A binder at this site on a betaproteobacterial NADPH-dependent ferric siderophore reductase faces a mixed chemical problem. Glutamates and arginines lie among aromatic and aliphatic side chains, spread over helices, strands and a loop. Covering the greasy parts can pay off, but any polar group that loses its water needs a new partner.

The target sequence is: MIPTGFDWHLLIGDDTALPAIARRLEELPAGTRAAAVIEVADPSARIEFTTRAELHLVWCYRNETGYRGEPLLQAVREIYLPEDGEGYVWAAGESATMRAVRYHLCTERGVDKSRIRAASYWKQGAVAVHENLDD

The starting antibody Fv is: VH: QVQLQQPGADLVRPGVSVKLSCKASGYTSTSSYFNWVKQRPGQGLEWIGMIRPALGYIRLSQKFKDKATLTVDKSSSTAYMQLSSPTSEDSAVYYCARNKGKRRLMDYWGQGTLVTVSA VL: DIVLTQSPASLTVSLGQRATISCRASKSVSSFGTNYLEWYQQKPGQPPKLLIYRASKLQSGIPARFSGSGSRTDFTLTINPVEADDVATYYCQQNLEPPHTFGGGTKLEIK

Here is the predicted structure of the unmutated complex.
């Protein structure tokens, strides 16, 4: 369920959040201004969205070093936010990345904490555990 | 008043990297970017990339990712662009440009550095 | 990358007349209702100078005879009336998404 009554929506996520982003975009009323910033593995993973909103869609792609979340955060730092109207931010993906996104938007961009939901869908922890066992 | 100072010309041998400078004076905003723009003789403008000194944030056009390296020296308010392995295709005027406020506009431009890569 | 296509490539007008320059984007340059499209003027031997930002807002110090209009993908720079000082090449640029691409330019000449 998306909050109602907002003039604009910013949707942020990785491929684990694609179904939720698609559903939210389908439910937005006509006349809503929206942007979506989405990190996927490569351009072949893009999908088309059905929406009545005026949508600014930004795709970003994982870097070759396996540094997941860095392209997403970089794109979020670059997105313009509206100067007027009431807005809502929804974000979901990797735990550390979502904390960084929330920190940036709230602390550096001034998004009210009551106007953002950032959810951790997964956590990149298993790789670090394997590396510690080798040393 | 913001001013961007660039050397007027640089003659470069093929394959010898060159580092172009852009010194800013009279400037105060920490959210400002240095932008770099290429213009070949008789041609249009081509955006190379930008760097935000406060965060070290860099964005490059994909075309230039293996050609240009952007850095900044915050103590001297000087941005640099290094061109690696120059060829005749790199002969051009290179401008730096900055925004005055927090918007990513190019309000202020340097006079440009003419790079000539000798045959 | 967002491609900006300017037309015409060159334009000759009489002093005192209207000049109209078009810029078309391959993708909308609008986000949240704001159009991130700029116009620049470049005279020979000089760096570009910002004229119009966000499609229609006049930069400080630019004469009111310059104006911009359009939205999303289709934009126009209008110079009315054209003066001798306006002989230059004009470029549109988008700064919504990196790379912040330029149009190919339009040369304005006085007849």
């Amino acid at each position: 369920m998306i909050p109602t009554g907002f003039d604009w929506h910013l949707l942020i996520g990785d491929d684990t959040a694609l179904p939720a982003i698609a559903r939210r975009l389908e439910e937005l009323p006509a006349g809503t201004r929206a942007a979506a910033v989405i990190e996927v593995a490569d351009p072949s993973a893009r999908i088309e969205f059905t929406t009545r909103a005026e949508l600014h869609l930004v795709w970003c792609y994982r870097n070759e070093t396996g540094y997941r979340g860095e392209p997403l955060l970089q794109a979020v730092r670059e997105i313009y936010l509206p100067e007027d109207g009431e807005g809502y931010v929804w974000a979901a993906g990797e735990s550390a990345t979502m904390r960084a996104v929330r920190y940036h938007l709230c602390t550096e961009r001034g998004v009210d904490k009551s106007r953002i939901r950032a959810a951790s869908y997964w956590k990149q922890g298993a790789v670090a555990v394997h590396e510690n066992l080798d040393d | 008043q913001v001013q961007l100072q660039q050397p007027g010309a640089d003659l470069v041998r093929p394959g010898v990297s060159v580092k172009l400078s852009c010194k800013a004076s009279g400037y105060t905003s920490t959210s400002s970017y240095f932008n770099w723009v290429k213009q070949r003789p008789g041609q249009g403008l081509e955006w190379i990339g930008m760097i935000r000194p406060a965060l070290g944030y860099i964005r490059l056009s994909q075309k230039f990712k293996d050609k240009a390296t952007l850095t900044v020296d915050k103590s001297s308010s000087t941005a640099y662009m290094q061109l690696s392995s120059p060829t005749s295709e790199d002969s051009a005027v290179y401008y730096c440009a900055r925004n005055k406020g927090k918007r990513r506009l190019m309000d202020y431009w340097g006079q440009g550095t003419l790079v000539t890569v000798s045959a | 990358d967002i491609v900006l296509t300017q037309s015409p490539a060159s334009l000759t007008v009489s002093l005192g007349q209207r000049a109209t320059i078009s810029c078309r984007a391959s993708k909308s340059v609008s986000s949240f209702g704001t159009n991130y499209l700029e116009w620049y003027q470049q005279k020979p031997g000089q760096p570009p100078k910002l004229l119009i930002y966000r499609a229609s807002k006049l930069q400080s110090g630019i004469p009111a005879r310059f104006s911009g209009s359009g939205s999303r993908t289709d934009f126009t720079l209008t110079i009315n009336p054209v003066e001798a000082d306006d002989v230059a090449t004009y470029y549109c640029q988008q700064n919504l998404e990196p790379p912040h691409t330029f149009g190919g330019g339009t040369k304005l000449e006085i007849k």

All structures here are computed, and every verdict on binding comes from a prediction about the interface, with nothing measured. Residues are numbered sequentially along each chain, without an antibody numbering scheme, and binder residues are marked heavy or light.

At the start, heavy Y57 and R59 meet target Q74 and E78 on a helix. The light chain covers the strands around target H56 and the loop bearing target Y80.

## Step 1: Heavy I58S

What happens when heavy I58S puts a small polar residue into CDR-H2?

Prediction: The design ranks better. The isoleucine only grazes target Q74, whereas the serine hydrogen-bonds to it through its own backbone. Since the hydroxyl is not the partner, the smaller side chain may help by letting the main chain settle against the helix. The mutation is carried forward.

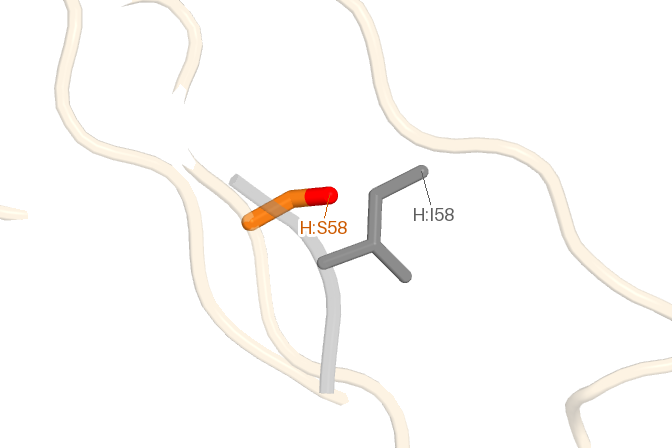
Heavy I58S, with the old side chain gray and the new one orange; target residues are blue in close-ups, but none is near enough to draw here. In every panel, a dashed line is a polar contact in that particular model; the text counts only contacts that most of the models share.

## Step 2: Heavy G101I

How does CDR-H3 respond when heavy G101I adds a branched side chain?

Prediction: The modelled interaction gets much weaker. Neither residue has a steady contact with the target, so contacts do not explain the drop. Glycine may allow a loop shape that isoleucine resists in this setting. The best design so far is unchanged.

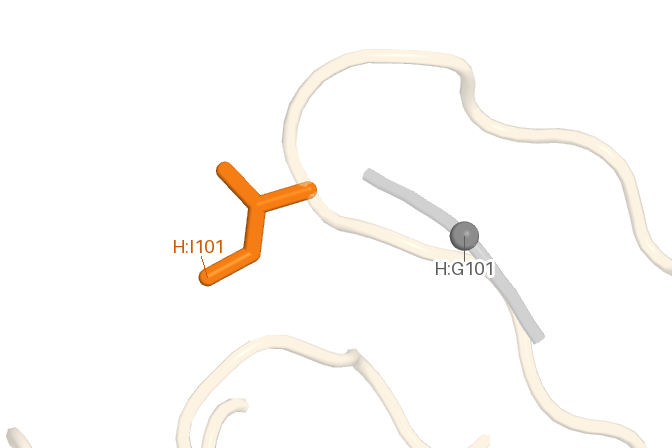
Heavy G101I, with the old binder laid onto the new pose and no target residue near enough to draw.

## Step 3: Light L96V

What does shortening a CDR-L3 side chain with light L96V do?

Prediction: It ranks worse than the best design so far. Valine still rests against target H56, as leucine does, but the hydrogen bond from light S31 to that histidine disappears. Leucine's extra reach may hold the ring in position for its polar partner, and leucine stays.

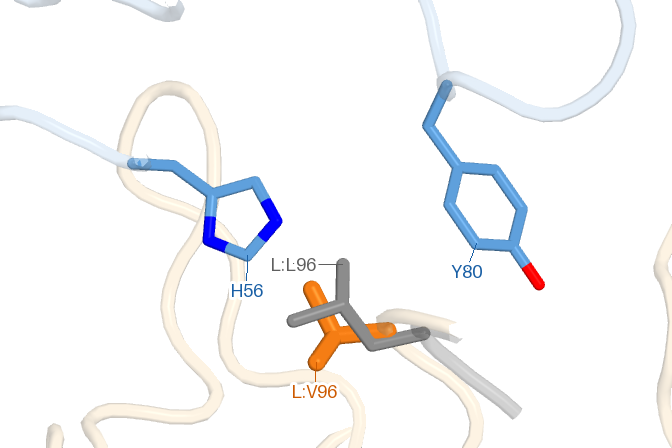
Light L96V beside target H56 and Y80.

## Step 4: Heavy L55F

Does an aromatic ring in CDR-H2, from heavy L55F, change the picture?

Prediction: The ranking is about the same. Phenylalanine lies against target E108, which leucine only brushes. Elsewhere, light R54 loses its salt bridge to target E83, and light N95 its hydrogen bond to target Y80. The gain and losses may cancel, and the mutation is not kept.

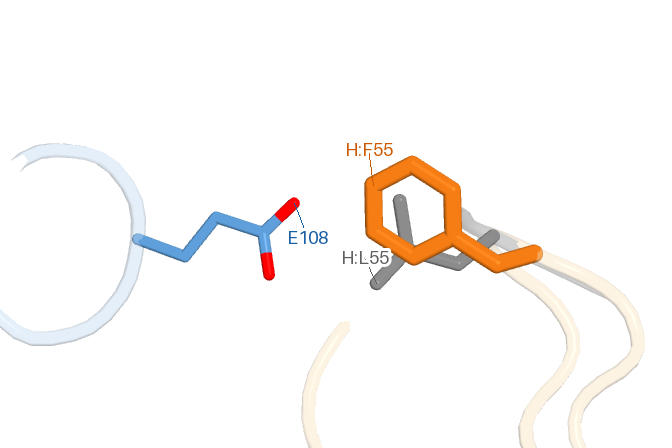
Heavy L55F with target E108.

## Step 5: Light Y36L

What if light Y36L exchanges a CDR-L1 ring for an aliphatic side chain?

Prediction: The modelled interaction gets stronger. Leucine keeps the contact with target Y80, and light T34 and R54 now close in on that ring too, with light T34 adding a hydrogen bond. Meanwhile, heavy R104 stops leaning on target E78 and Y80, and light K27 loses its hydrogen bond to the backbone of target L57.

A smaller hydrophobic residue plausibly lets the light chain fit more closely around the target's tyrosine. The mutation joins heavy I58S in the best design so far.

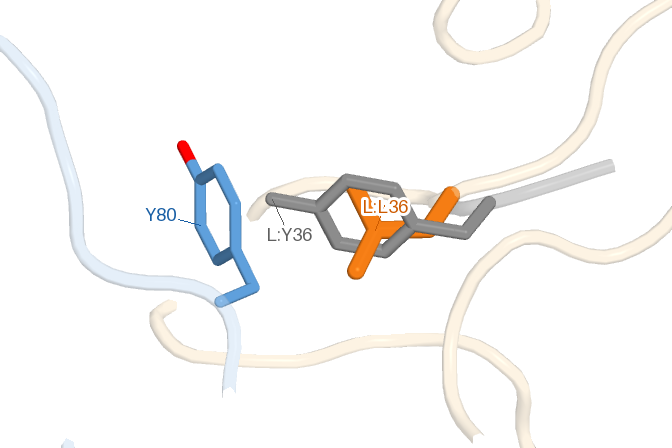
Light Y36L next to target Y80.

## Step 6: Light F32Y

What comes of adding a hydroxyl in CDR-L1 with light F32Y?

Prediction: The modelled interaction is essentially unchanged. Both rings nestle among target W8, R33, A34, A35, Y80 and P82. Tyrosine trades contact with target L10 for target H9, whose backbone it hydrogen-bonds, while light R54 slips off target Y80. The new bond may only repay the cost of taking a hydroxyl out of water. Phenylalanine remains.

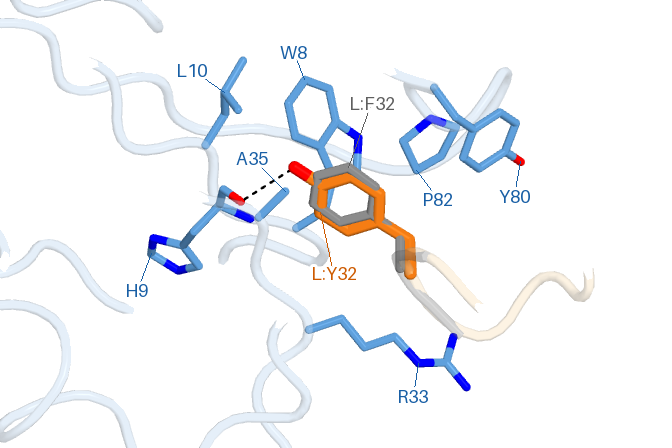
Light F32Y among target W8, H9, L10, R33, A35, Y80 and P82.

## Step 7: Heavy S58E and R59Y

How does a more negative CDR-H2 fare, with heavy S58E and R59Y together?

Prediction: The pair ranks worse. Heavy E58 keeps the backbone hydrogen bond to target Q74. Heavy Y59 touches target Q74 and E78 and bonds to the glutamine's backbone, but cannot make arginine's salt bridge to the glutamate.

Target E78 finds other partners in heavy Y33 and R104, the latter through a salt bridge, while losing its packing against heavy Y57. Removing a positive charge and adding a negative one near this glutamate may be costly, though neither mutation is tested alone. Both are dropped.

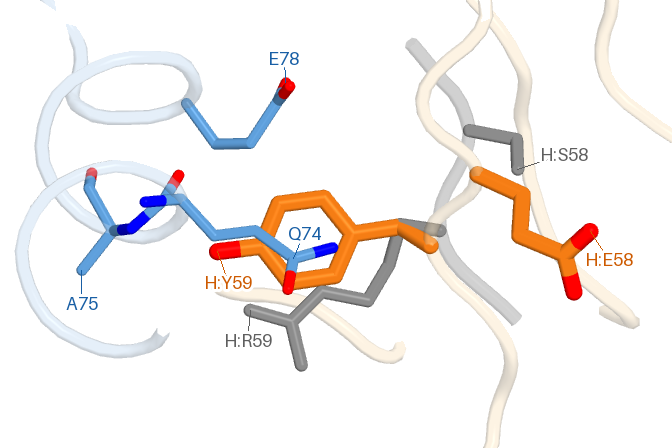
Heavy S58E and R59Y with target Q74, A75 and E78.

## Step 8: Heavy L55P and R59K

What follows when heavy L55P and R59K reshape CDR-H2 at the same net charge?

Prediction: The modelled interaction gets weaker. Proline sits against target E108, as leucine now does, but lysine hardly reaches target E78 and the salt bridge is gone. Heavy R52 comes near the like-charged target R77. Light E97 also loses its hydrogen bond to target H56, and light P98 its contact with target E78.

Arginine's longer reach and forked tip may suit the carboxylate better than lysine's amine, but proline could also be distorting the loop. Neither mutation is kept.

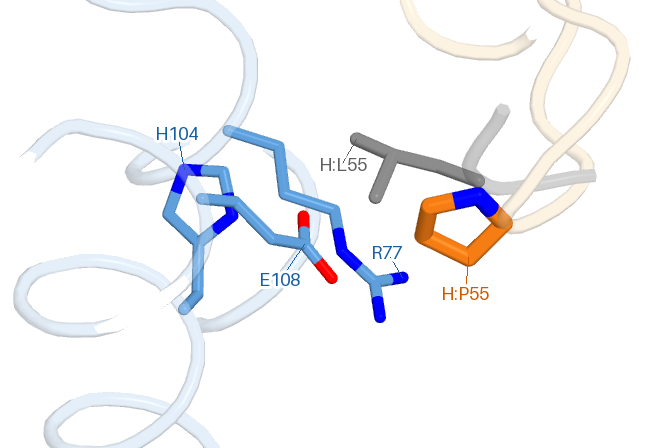
Heavy L55P with target R77, H104 and E108.

## Step 9: Heavy Y57H and light S31V

What is the effect of pairing heavy Y57H in CDR-H2 with light S31V in CDR-L1?

Prediction: The result is roughly level with the best design so far. Heavy Y57 spans target Q74, R77 and E78, hydrogen-bonding to the last, whereas histidine touches and bonds to target R77 alone. Light V31 contacts target H56 and Y80 but lacks serine's hydrogen bond.

Heavy R52 gains a salt bridge to target E108, and heavy R104 bonds to the backbone of target R77 while nearing the positive target R109. Heavy L55 leaves target E108, and light T34 and E97 lose their hydrogen bonds. These exchanges appear to balance, and the pair is set aside.

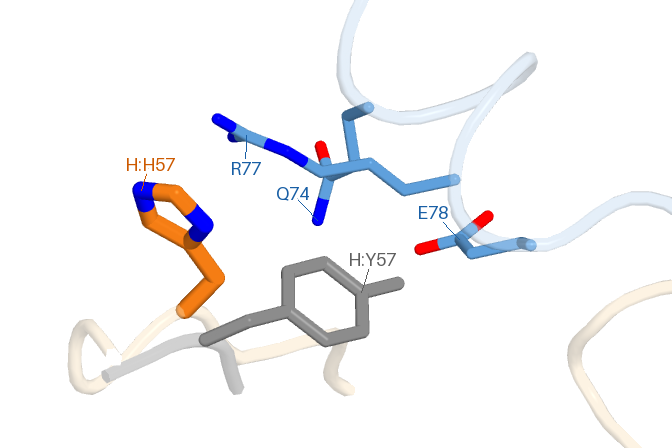
Heavy Y57H with target Q74, R77 and E78.

## Step 10: Light K27L

Does it matter if light K27L removes a charge from CDR-L1?

Prediction: The ranking hardly moves. By now the lysine only skims target L57, and leucine makes no lasting contact, which suggests that this position contributes little. Lysine is retained.

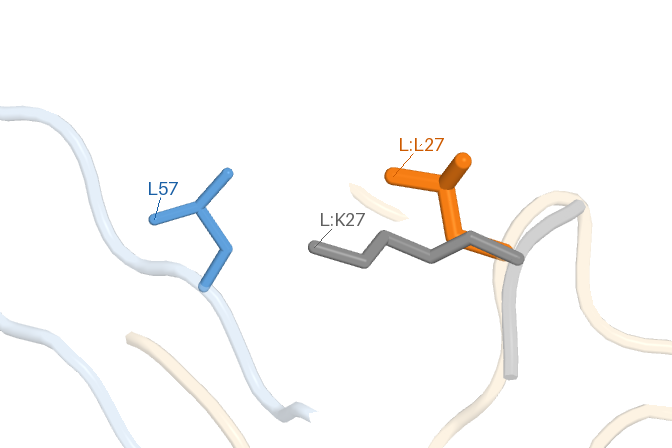
Light K27L near target L57.

## Step 11: Light S31W

What happens when light S31W brings a large ring into CDR-L1?

Prediction: The design ranks far worse. Serine fits against target H56 and hydrogen-bonds to it. With tryptophan, the binder cannot be placed reliably, so there are no new contacts to trust. Crowding is a reasonable guess, given that the smaller valine is tolerated as part of step 9. Serine stays.

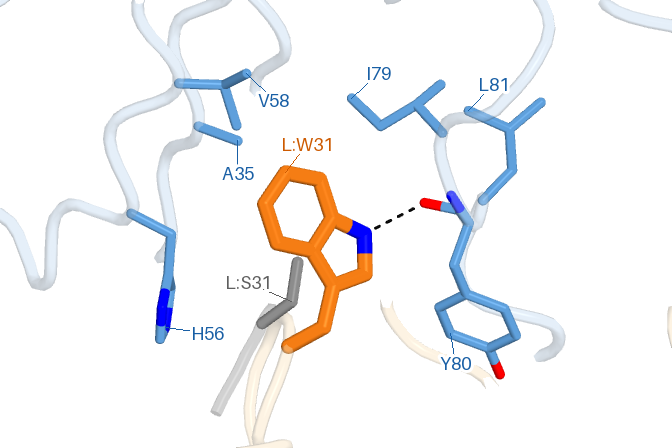
Light S31W with target A35, H56, V58, I79, Y80 and L81.

## Step 12: Heavy G101I and R104H

How does CDR-H3 fare when heavy G101I comes together with heavy R104H?

Prediction: The modelled interaction gets stronger. Heavy H104 lies against target Y80, replacing arginine's hydrogen bond to the backbone of target E78. Heavy I101 just brushes target R109, where glycine has no steady contact. Heavy R52 gains a salt bridge to target E108, and light F32 reaches target L81. Packing is lost between heavy L55 and target E108, heavy Y57 and target E78, and light R54 and target Y80.

Heavy G101I alone ranks far worse in step 2, so context seems to matter. The histidine cannot simply take the credit, since it is never tried alone and light Y36L has arrived in between. Both mutations are carried forward.

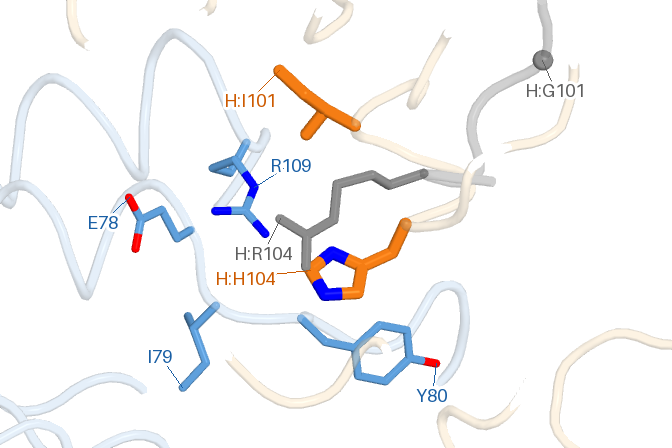
Heavy G101I and R104H with target E78, I79, Y80 and R109.

## Step 13: Light E97R

What does reversing a CDR-L3 charge with light E97R do?

Prediction: A much weaker modelled interaction results. Glutamate hydrogen-bonds to target H56, while arginine finds no stable partner, and light F32 loses touch with target L81. A carboxylate can accept a hydrogen bond from histidine, a role that arginine's side chain cannot fill, which may explain the loss. The mutation is discarded.

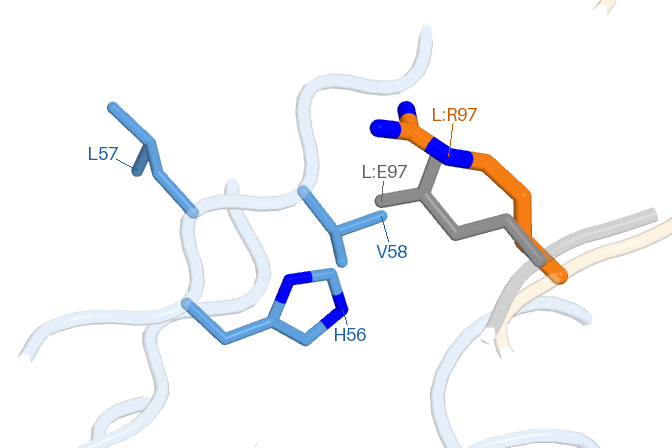
Light E97R with target H56, L57 and V58.

## Step 14: Heavy L55F

How does heavy L55F fare now that this CDR-H2 leucine rests on target R77?

Prediction: It ranks about the same as the best design so far. Phenylalanine takes over the contact with target R77, and the larger ring adds no evident benefit. Leucine is kept.

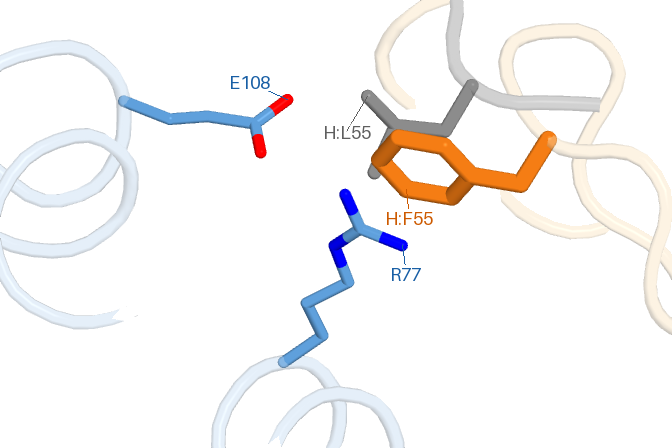
Heavy L55F with target R77 and E108.

## What this target wants

The overall best design comes from step 12 and carries heavy I58S, G101I and R104H with light Y36L. It ranks far better than the start, and its interface is predicted with confidence.

Its sequence is: VH: QVQLQQPGADLVRPGVSVKLSCKASGYTSTSSYFNWVKQRPGQGLEWIGMIRPALGYSRLSQKFKDKATLTVDKSSSTAYMQLSSPTSEDSAVYYCARNKIKRHLMDYWGQGTLVTVSA VL: DIVLTQSPASLTVSLGQRATISCRASKSVSSFGTNLLEWYQQKPGQPPKLLIYRASKLQSGIPARFSGSGSRTDFTLTINPVEADDVATYYCQQNLEPPHTFGGGTKLEIK

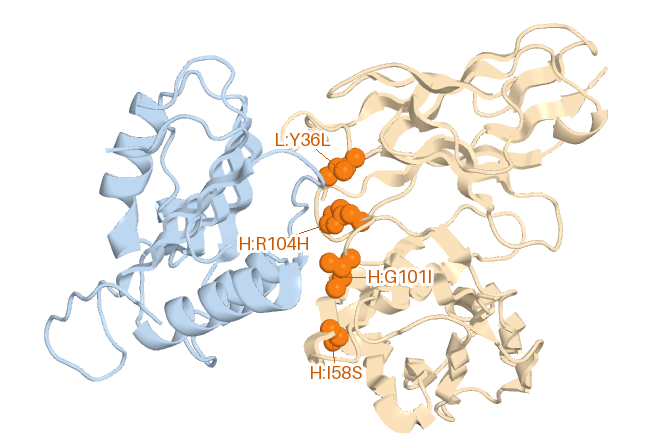
The whole final complex, with the target pale blue, the binder pale orange and side chains that differ from the start as orange spheres.

The predictions favor close packing around target Y80, supplied by light T34, a leucine in preference to tyrosine at light 36, and heavy H104, which is supported only alongside heavy I101. An aromatic ring at light 32 links this loop to the strands, with phenylalanine and tyrosine faring alike. At target H56, they favor a small residue at light 31, leucine's full length at light 96 and a hydrogen-bond acceptor at light 97.

Along the helices, the favored arrangement has serine at heavy 58, its backbone bonded to target Q74, and arginines at heavy 59 and 52 paired with target E78 and E108. Both designs that replace heavy R59 rank worse, although each carries another mutation.

Extra bulk at heavy 55 and a hydrophobic residue at light 27 bring no predicted gain. The changes the predictions most disfavor are tryptophan at light 31, arginine at light 97, and heavy G101I made alone in the original CDR-H3.